User: How can a nanobody grip a site that mixes positively charged side chains, hydrophobic patches and exposed loop backbone? The target is a transcription regulator from Lactobacillaceae.

Target: MQIDHVSGQPYYAQLVEGVKQDVEHGILQVDDQLPSVREMARQHLLNPNTVSKAYKQLEAQQVIRTVPGKGTYVNAFNPTSVRTELQKRLQQIVSQAQQAGISFNEMRGWLDQMEGTTL

Starting nanobody: EVQLVESGGGVVQPGGSLRLSCAASGFTISNFIMSWYRQAAGIERELIASIDVDGSTAYVDSVKGRFTISRDNSENTMYLQMNSLRAEDTGLYYCAAMEQPDEPYSLDVTQYWGQGTLVTVSS

The predicted pose of the binder on its target:
């Protein structure tokens, strides 16, 4: 994961999103250990408070967990978070289809055809 | 109780040099991670250089090779030698000290700041 020091996007937001993407793409797997706040700040040349904020946000979202005396680890995949994101994307597709005059019956047909597809 | 006081800022021409100092009181700098930050107008404070308790250093790419962080434990003072200064180096320079937590994997951070010293690079 890389941090863009010139973009203007807050560094803690980049770090949160970067960890989530690494988990999503399989770069970080369940029970992988993350660097400490100090080590992560050094690796990315970030203020330790920025890393602390990002880690606390990731922990609150259950993406990671901290085990006292042992370290910070990647949690199991959170299906509720993925479900919510997929529902949001589907809502956008449905809205655009309705604006184009496509009915729910036709959209159900698309899903039926996908279900019948081999692989 | 804990204080960090920066000095050495000023106005300098492009290509010039400055040496910033950060005098610490209320703690011993050899036991802290010491850092320099730069804040340009309208931008968040950015880490530019750090020196760890073991003496290892790190720099952002934009200052690497031009700036040198160092410390003098007998004077309880950290320094930033800035050479080949450019207009984009203009800003308010802060020193910072990070206390090492008793629990190395704690997410909590205790960090102390100085008041800042202004560096202006203009012709």
């Amino acid at each position: 994961m890389q941090i863009d020091h010139v973009s203007g996007q807050p560094y803690y937001a980049q770090l949160v999103e970067g960890v989530k993407q690494d988990v999503e793409h399989g770069i970080l797997q369940v029970d992988d250990q993350l660097p400490s706040v100090r080590e992560m700040a050094r690796q990315h040349l970030l203020n330790p408070n920025t890393v602390s904020k990002a880690y606390k946000q990731l922990e609150a979202q259950q993406v990671i967990r901290t085990v006292p005396g042992k370290g910070t680890y990647v949690n199991a995949f959170n299906p509720t978070s993925v479900r919510t994101e997929l529902q949001k994307r589907l809502q956008q597709i449905v809205s655009q289809a309705q604006q184009a005059g496509i009915s729910f019956n036709e959209m159900r047909g698309w899903l039926d055809q996908m279900e019948g597809t081999t692989l | 109780e804990v204080q960090l006081v920066e000095s050495g800022g000023g106005v300098v021409q492009p290509g010039g040099s400055l040496r910033l100092s950060c005098a610490a009181s209320g703690f011993t700098i050899s036991n802290f991670i010491m850092s320099w930050y730069r804040q340009a107008a309208g931008i968040e404070r950015e880490l530019i250089a750090s020196i760890d308790v073991d003496g290892s250093t790190a720099y952002v790419d934009s200052v690497k090779g031009r700036f040198t962080i160092s410390r003098d434990n007998s004077e309880n003072t950290m320094y930033l030698q800035m050479n080949s200064l450019r207009a984009e180096d203009t800003g308010l320079y802060y020193c910072a000290a990070m206390e090492q937590p008793d629990e190395p994997y704690s997410l909590d951070v205790t960090q102390y700041w100085g008041q800042g010293t202004l560096v202006t690079v203009s012709s």

Model: It has to balance charge pairing, packing and hydrogen bonding against the cost of displacing water. All structures and effects here come from computational prediction, not measurement. Numbering is sequential along each chain and follows no antibody scheme.

User: What does D52F in CDR2 do?

Model: Computed binding stays about level, so the starting design remains the current lead. The binder trades a salt bridge with target R38 for packing against target R42, and its framework Y37 gains a hydrogen bond to target N47. These changes may offset each other.

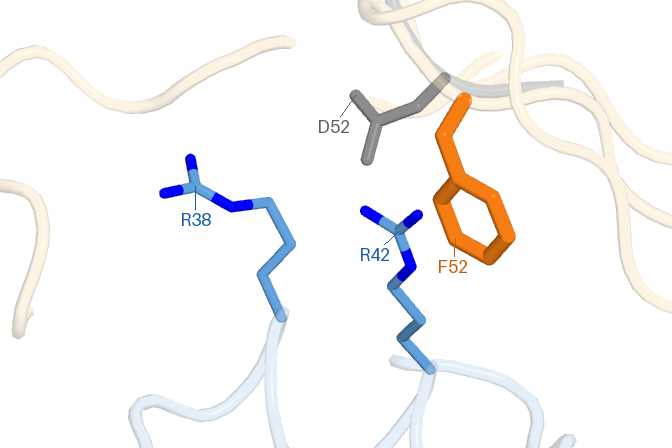
D52F beside target R38 and R42, with the old side chain gray, the new one orange and target residues blue. The close-ups each come from a single predicted structure, whose polar contacts are dashed; some don't hold up in repeat predictions, and the text doesn't count them.

User: And E103D/Y105N in CDR3?

Model: Computed binding goes up, and both swaps carry forward. The shorter acid at 103 keeps the hydrogen bond to the backbone of target G69. Binder N105 still rests against target K70 and G71 but lacks the tyrosine's contact with target S36. This variant alone cannot assign credit to either swap.

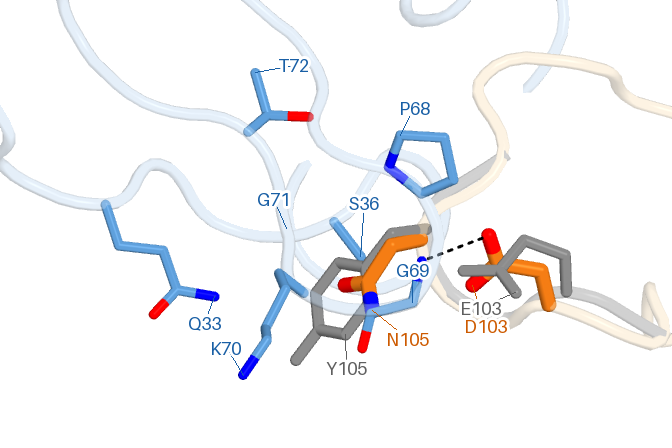
E103D/Y105N with target Q33, S36 and P68 through T72.

User: What about S56R/D103S?

Model: Computed binding goes down sharply. In the current lead, binder S56 hydrogen-bonds to target R42 and binder D103 to target G69. The variant cannot be placed reliably, so its contacts are unknown. Repulsion between arginines and loss of the backbone bond are both plausible causes.

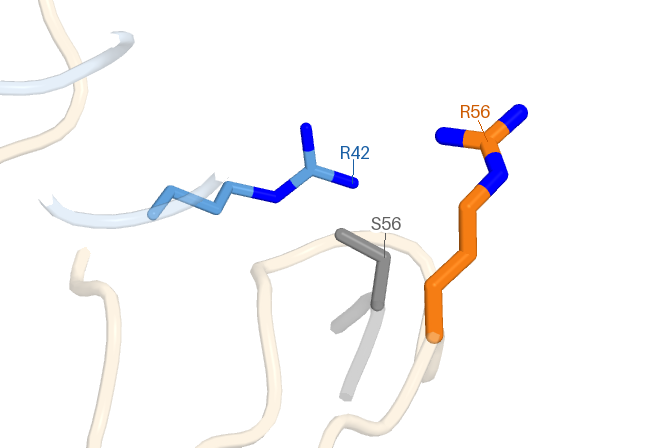
S56R with target R42.

User: How does I33D in CDR1 fare?

Model: It sends computed binding up and joins the current lead. Isoleucine lay against target R38, whereas aspartate forms a salt bridge with it, and binder M98 now touches that arginine too. A complementary charge appears to suit this spot better than a hydrocarbon.

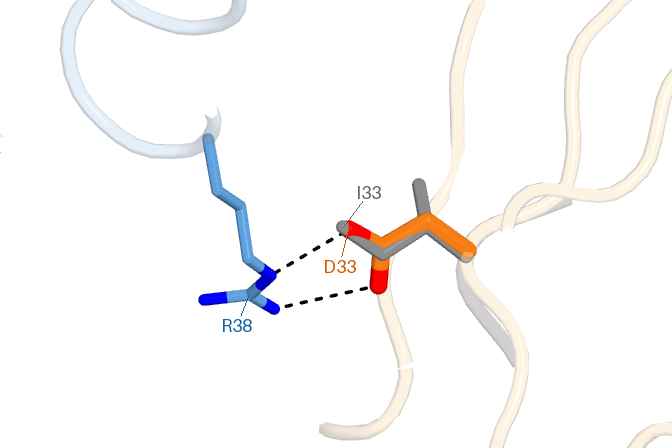
I33D with target R38.

User: What happens with D103I?

Model: Computed binding goes far down. Isoleucine leans on target P68, but its side chain cannot hydrogen-bond to target G69. Binder P104 picks up a backbone bond to that glycine and binder L107 reaches target T66, yet these apparently fail to replace the aspartate's contribution.

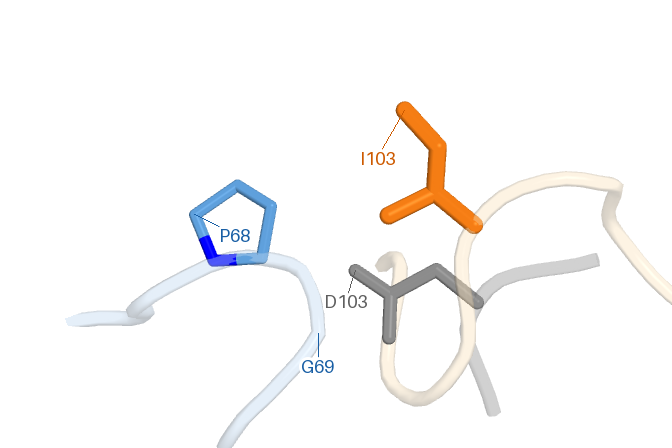
D103I with target P68 and G69.

User: And Y59G/L107F?

Model: This pair takes computed binding down. Binder position 59, in CDR2, only grazes target L45 either way. In CDR3, F107 keeps the leucine's contacts and adds target E59, I64 and T72, but binder D103 loses its bond to target G69 and binder N105 leaves target K70. The ring may displace the loop, or glycine may loosen CDR2; the effects are not separated.

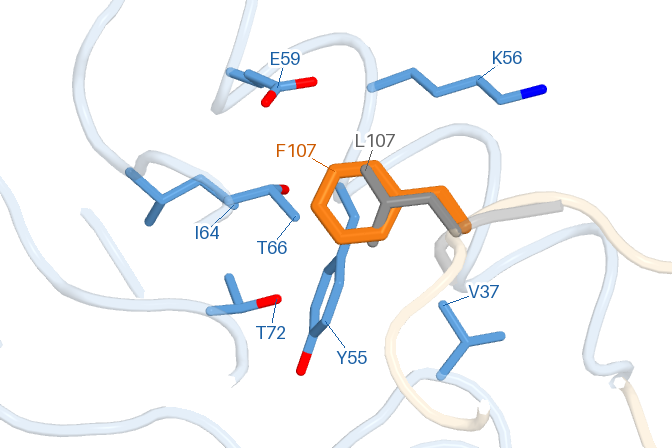
L107F with target V37, Y55, K56, E59, I64, T66 and T72.

User: What does S106H do?

Model: Computed binding goes down steeply. Either side chain only brushes target V37, though binder N105 loses contact with target K70. The contacts explain little; a larger residue may disturb the shape of CDR3.

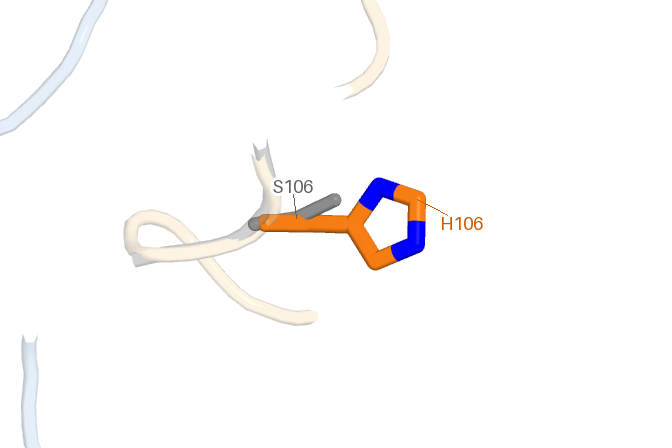
S106H, with no target residue near enough to draw.

User: What about D103S by itself?

Model: Computed binding goes down. Serine loses the bond to target G69 and finds no stable partner. Its neighbours rearrange, with binder P104 settling against target G69 and K70, and binder N105 exchanging target K70 for V67. Being small and polar seems insufficient at 103.

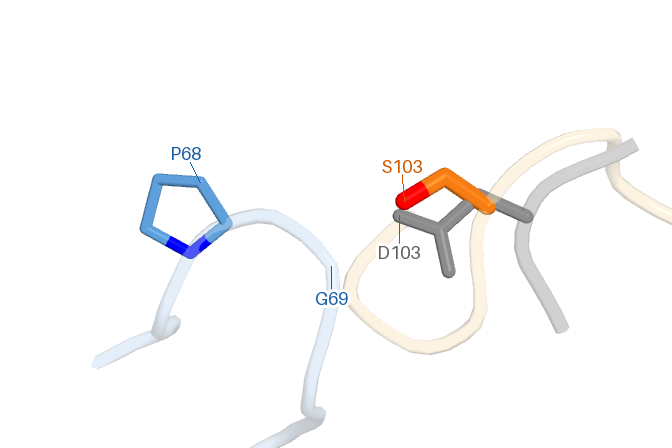
D103S with target P68 and G69.

User: How about Q100E/P104T?

Model: Computed binding goes down by a wide margin. Binder Q100 hydrogen-bonds to and lies against target R38, while E100 holds no lasting contact despite its complementary charge. Position 104 shifts from skimming target S36 to skimming target G69 through G71. Binder D33 gains packing with target R38, but binder D103 loses its backbone partner. Crowded negative charges or the loss of proline's rigidity could be responsible.

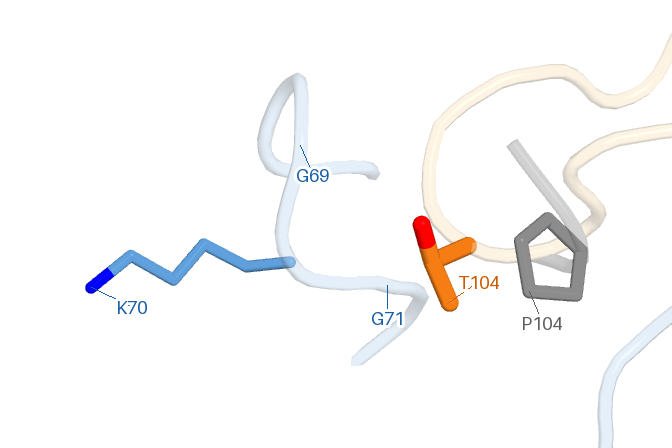
P104T with target G69, K70 and G71, the old binder overlaid on the new pose.

User: And V109H?

Model: That swap drives computed binding far down. Valine sits against target P48 and N49, whereas histidine meets target V37 instead. Binder M98 also loses target R38, although binder Y37 gains a hydrogen bond to target N47. The larger, polar ring probably fits the valine's space poorly.

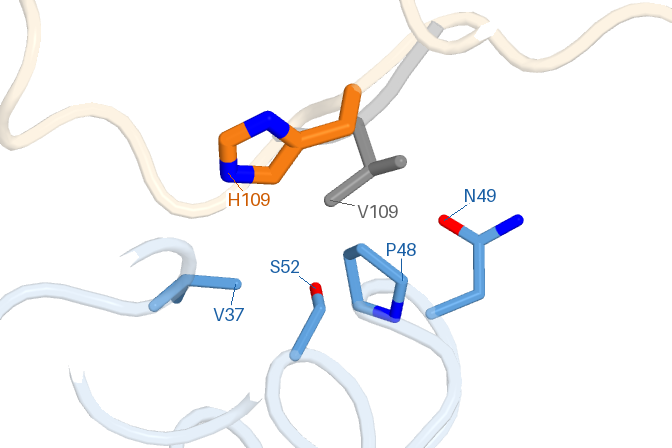
V109H with target V37, P48, N49 and S52.

User: What does N105Y do?

Model: Computed binding goes up, making this variant the current lead. The restored tyrosine regains target S36 while keeping K70 and G71, probably because its ring covers more surface. This suggests that E103D drove the earlier paired gain, though that swap never appears alone.

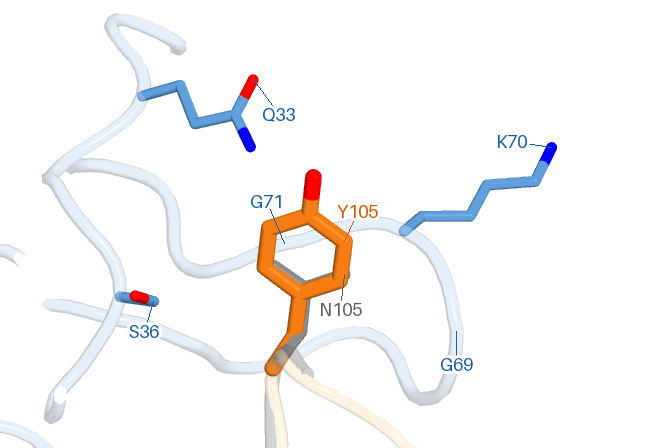
N105Y with target Q33, S36, G69, K70 and G71.

User: How does S106M fare?

Model: Computed binding goes down heavily. Methionine, like serine, scarcely reaches target V37, so the contacts do not explain it. Together with histidine, it suggests that the loop needs a small residue here.

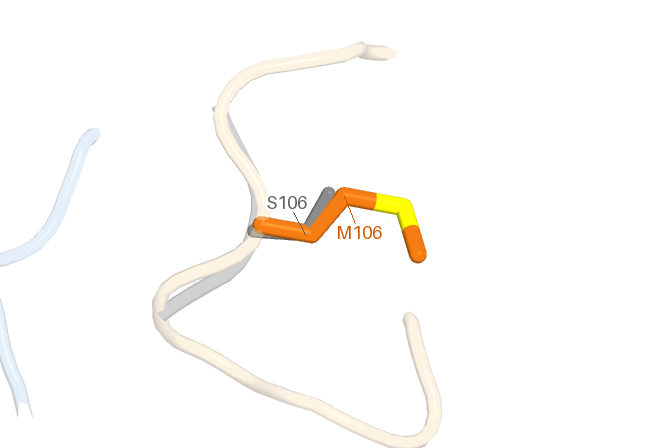
S106M, with no target residue near enough to draw.

User: What about D52V/P104Y?

Model: Together they bring computed binding down. In the current lead, binder D52 forms salt bridges with target R38 and R42; valine retains only the packing against R42. Position 104 stays at the fringe of target S36. Lost charge pairing may matter, but D52F was tolerated in the starting design, so replacing the proline could also be the cause.

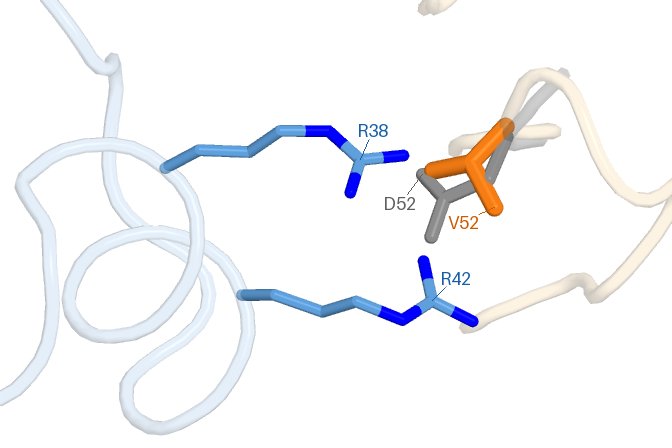
D52V with target R38 and R42.

User: And L107S?

Model: Computed binding goes down a long way. The binder's backbone still hydrogen-bonds to target S52, and serine still touches target K56, but packing against target Y55 disappears. Leucine's hydrophobic bulk is probably what this helix surface needs.

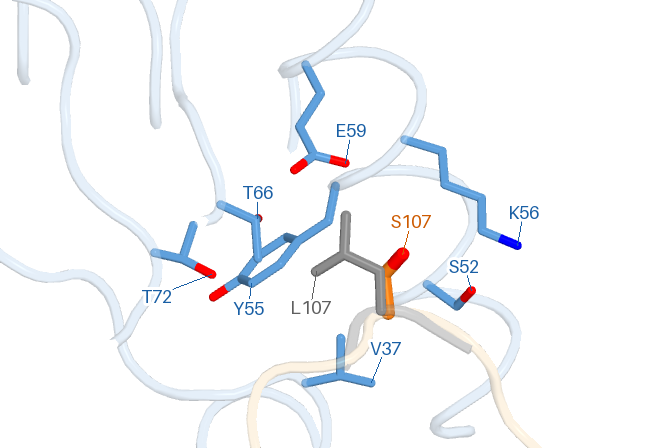
L107S with target V37, S52, Y55, K56, E59, T66 and T72.

User: What happens with D52E?

Model: Computed binding is essentially unchanged, and the current lead keeps D52. Glutamate preserves the salt bridges to target R38 and R42, while binder L47 loses contact with target L46. The flexible arginines may accommodate either acid's length.

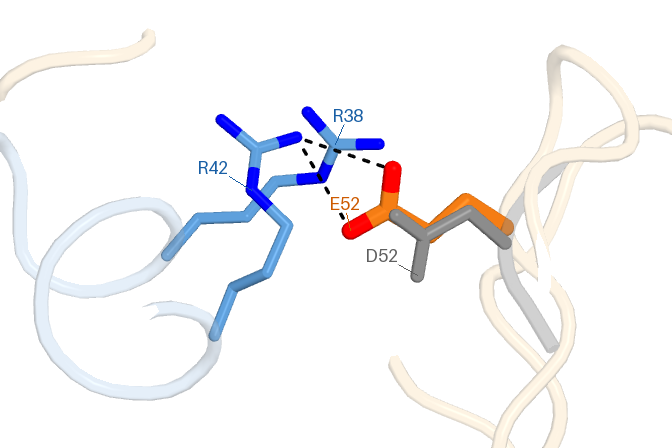
D52E with target R38 and R42.

User: Which design is best overall, and what does this target want?

Model: The best carries I33D/E103D relative to the start, with much higher computed binding and a confidently predicted interface.

Its sequence: EVQLVESGGGVVQPGGSLRLSCAASGFTISNFDMSWYRQAAGIERELIASIDVDGSTAYVDSVKGRFTISRDNSENTMYLQMNSLRAEDTGLYYCAAMEQPDDPYSLDVTQYWGQGTLVTVSS

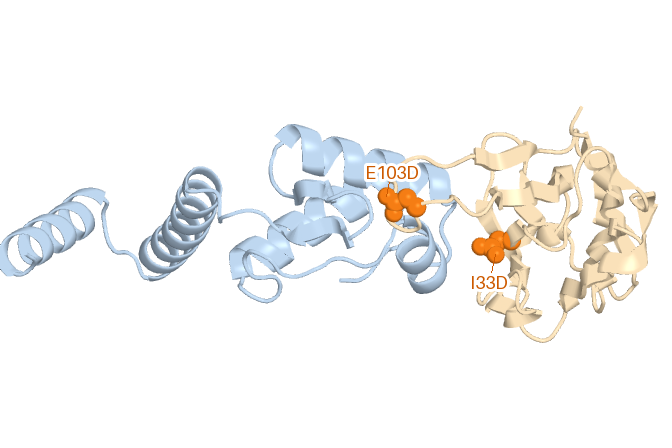
The whole complex, with the target pale blue, the binder pale orange and the I33D/E103D side chains as orange spheres.

The predictions favor aspartate at binder position 33, facing target R38, with M98 and Q100 alongside. At binder 52, either acid pairs with target R38 and R42, though charge there seems less essential. Against the target's G69 loop, they favor aspartate at 103 for the backbone hydrogen bond and tyrosine at 105 for packing. Along the target helix from P48 to K56, they favor the binder's aliphatic L107 and V109.

Other modelled contacts are untested by swaps: binder D108 pairs with target K56, binder Q111 hydrogen-bonds to target N47 and N49, and framework Y37, L47 and V60 cover target L45 through N47.

The predictions disfavor bulk at binder 106, isoleucine or serine at 103, serine at 107 and histidine at 109. S56R, Y59G/L107F, Q100E/P104T and D52V/P104Y also warrant caution, though these swaps appear only in pairs. Extra contacts elsewhere do not rescue computed binding in any variant that loses the bond from binder 103 to target G69.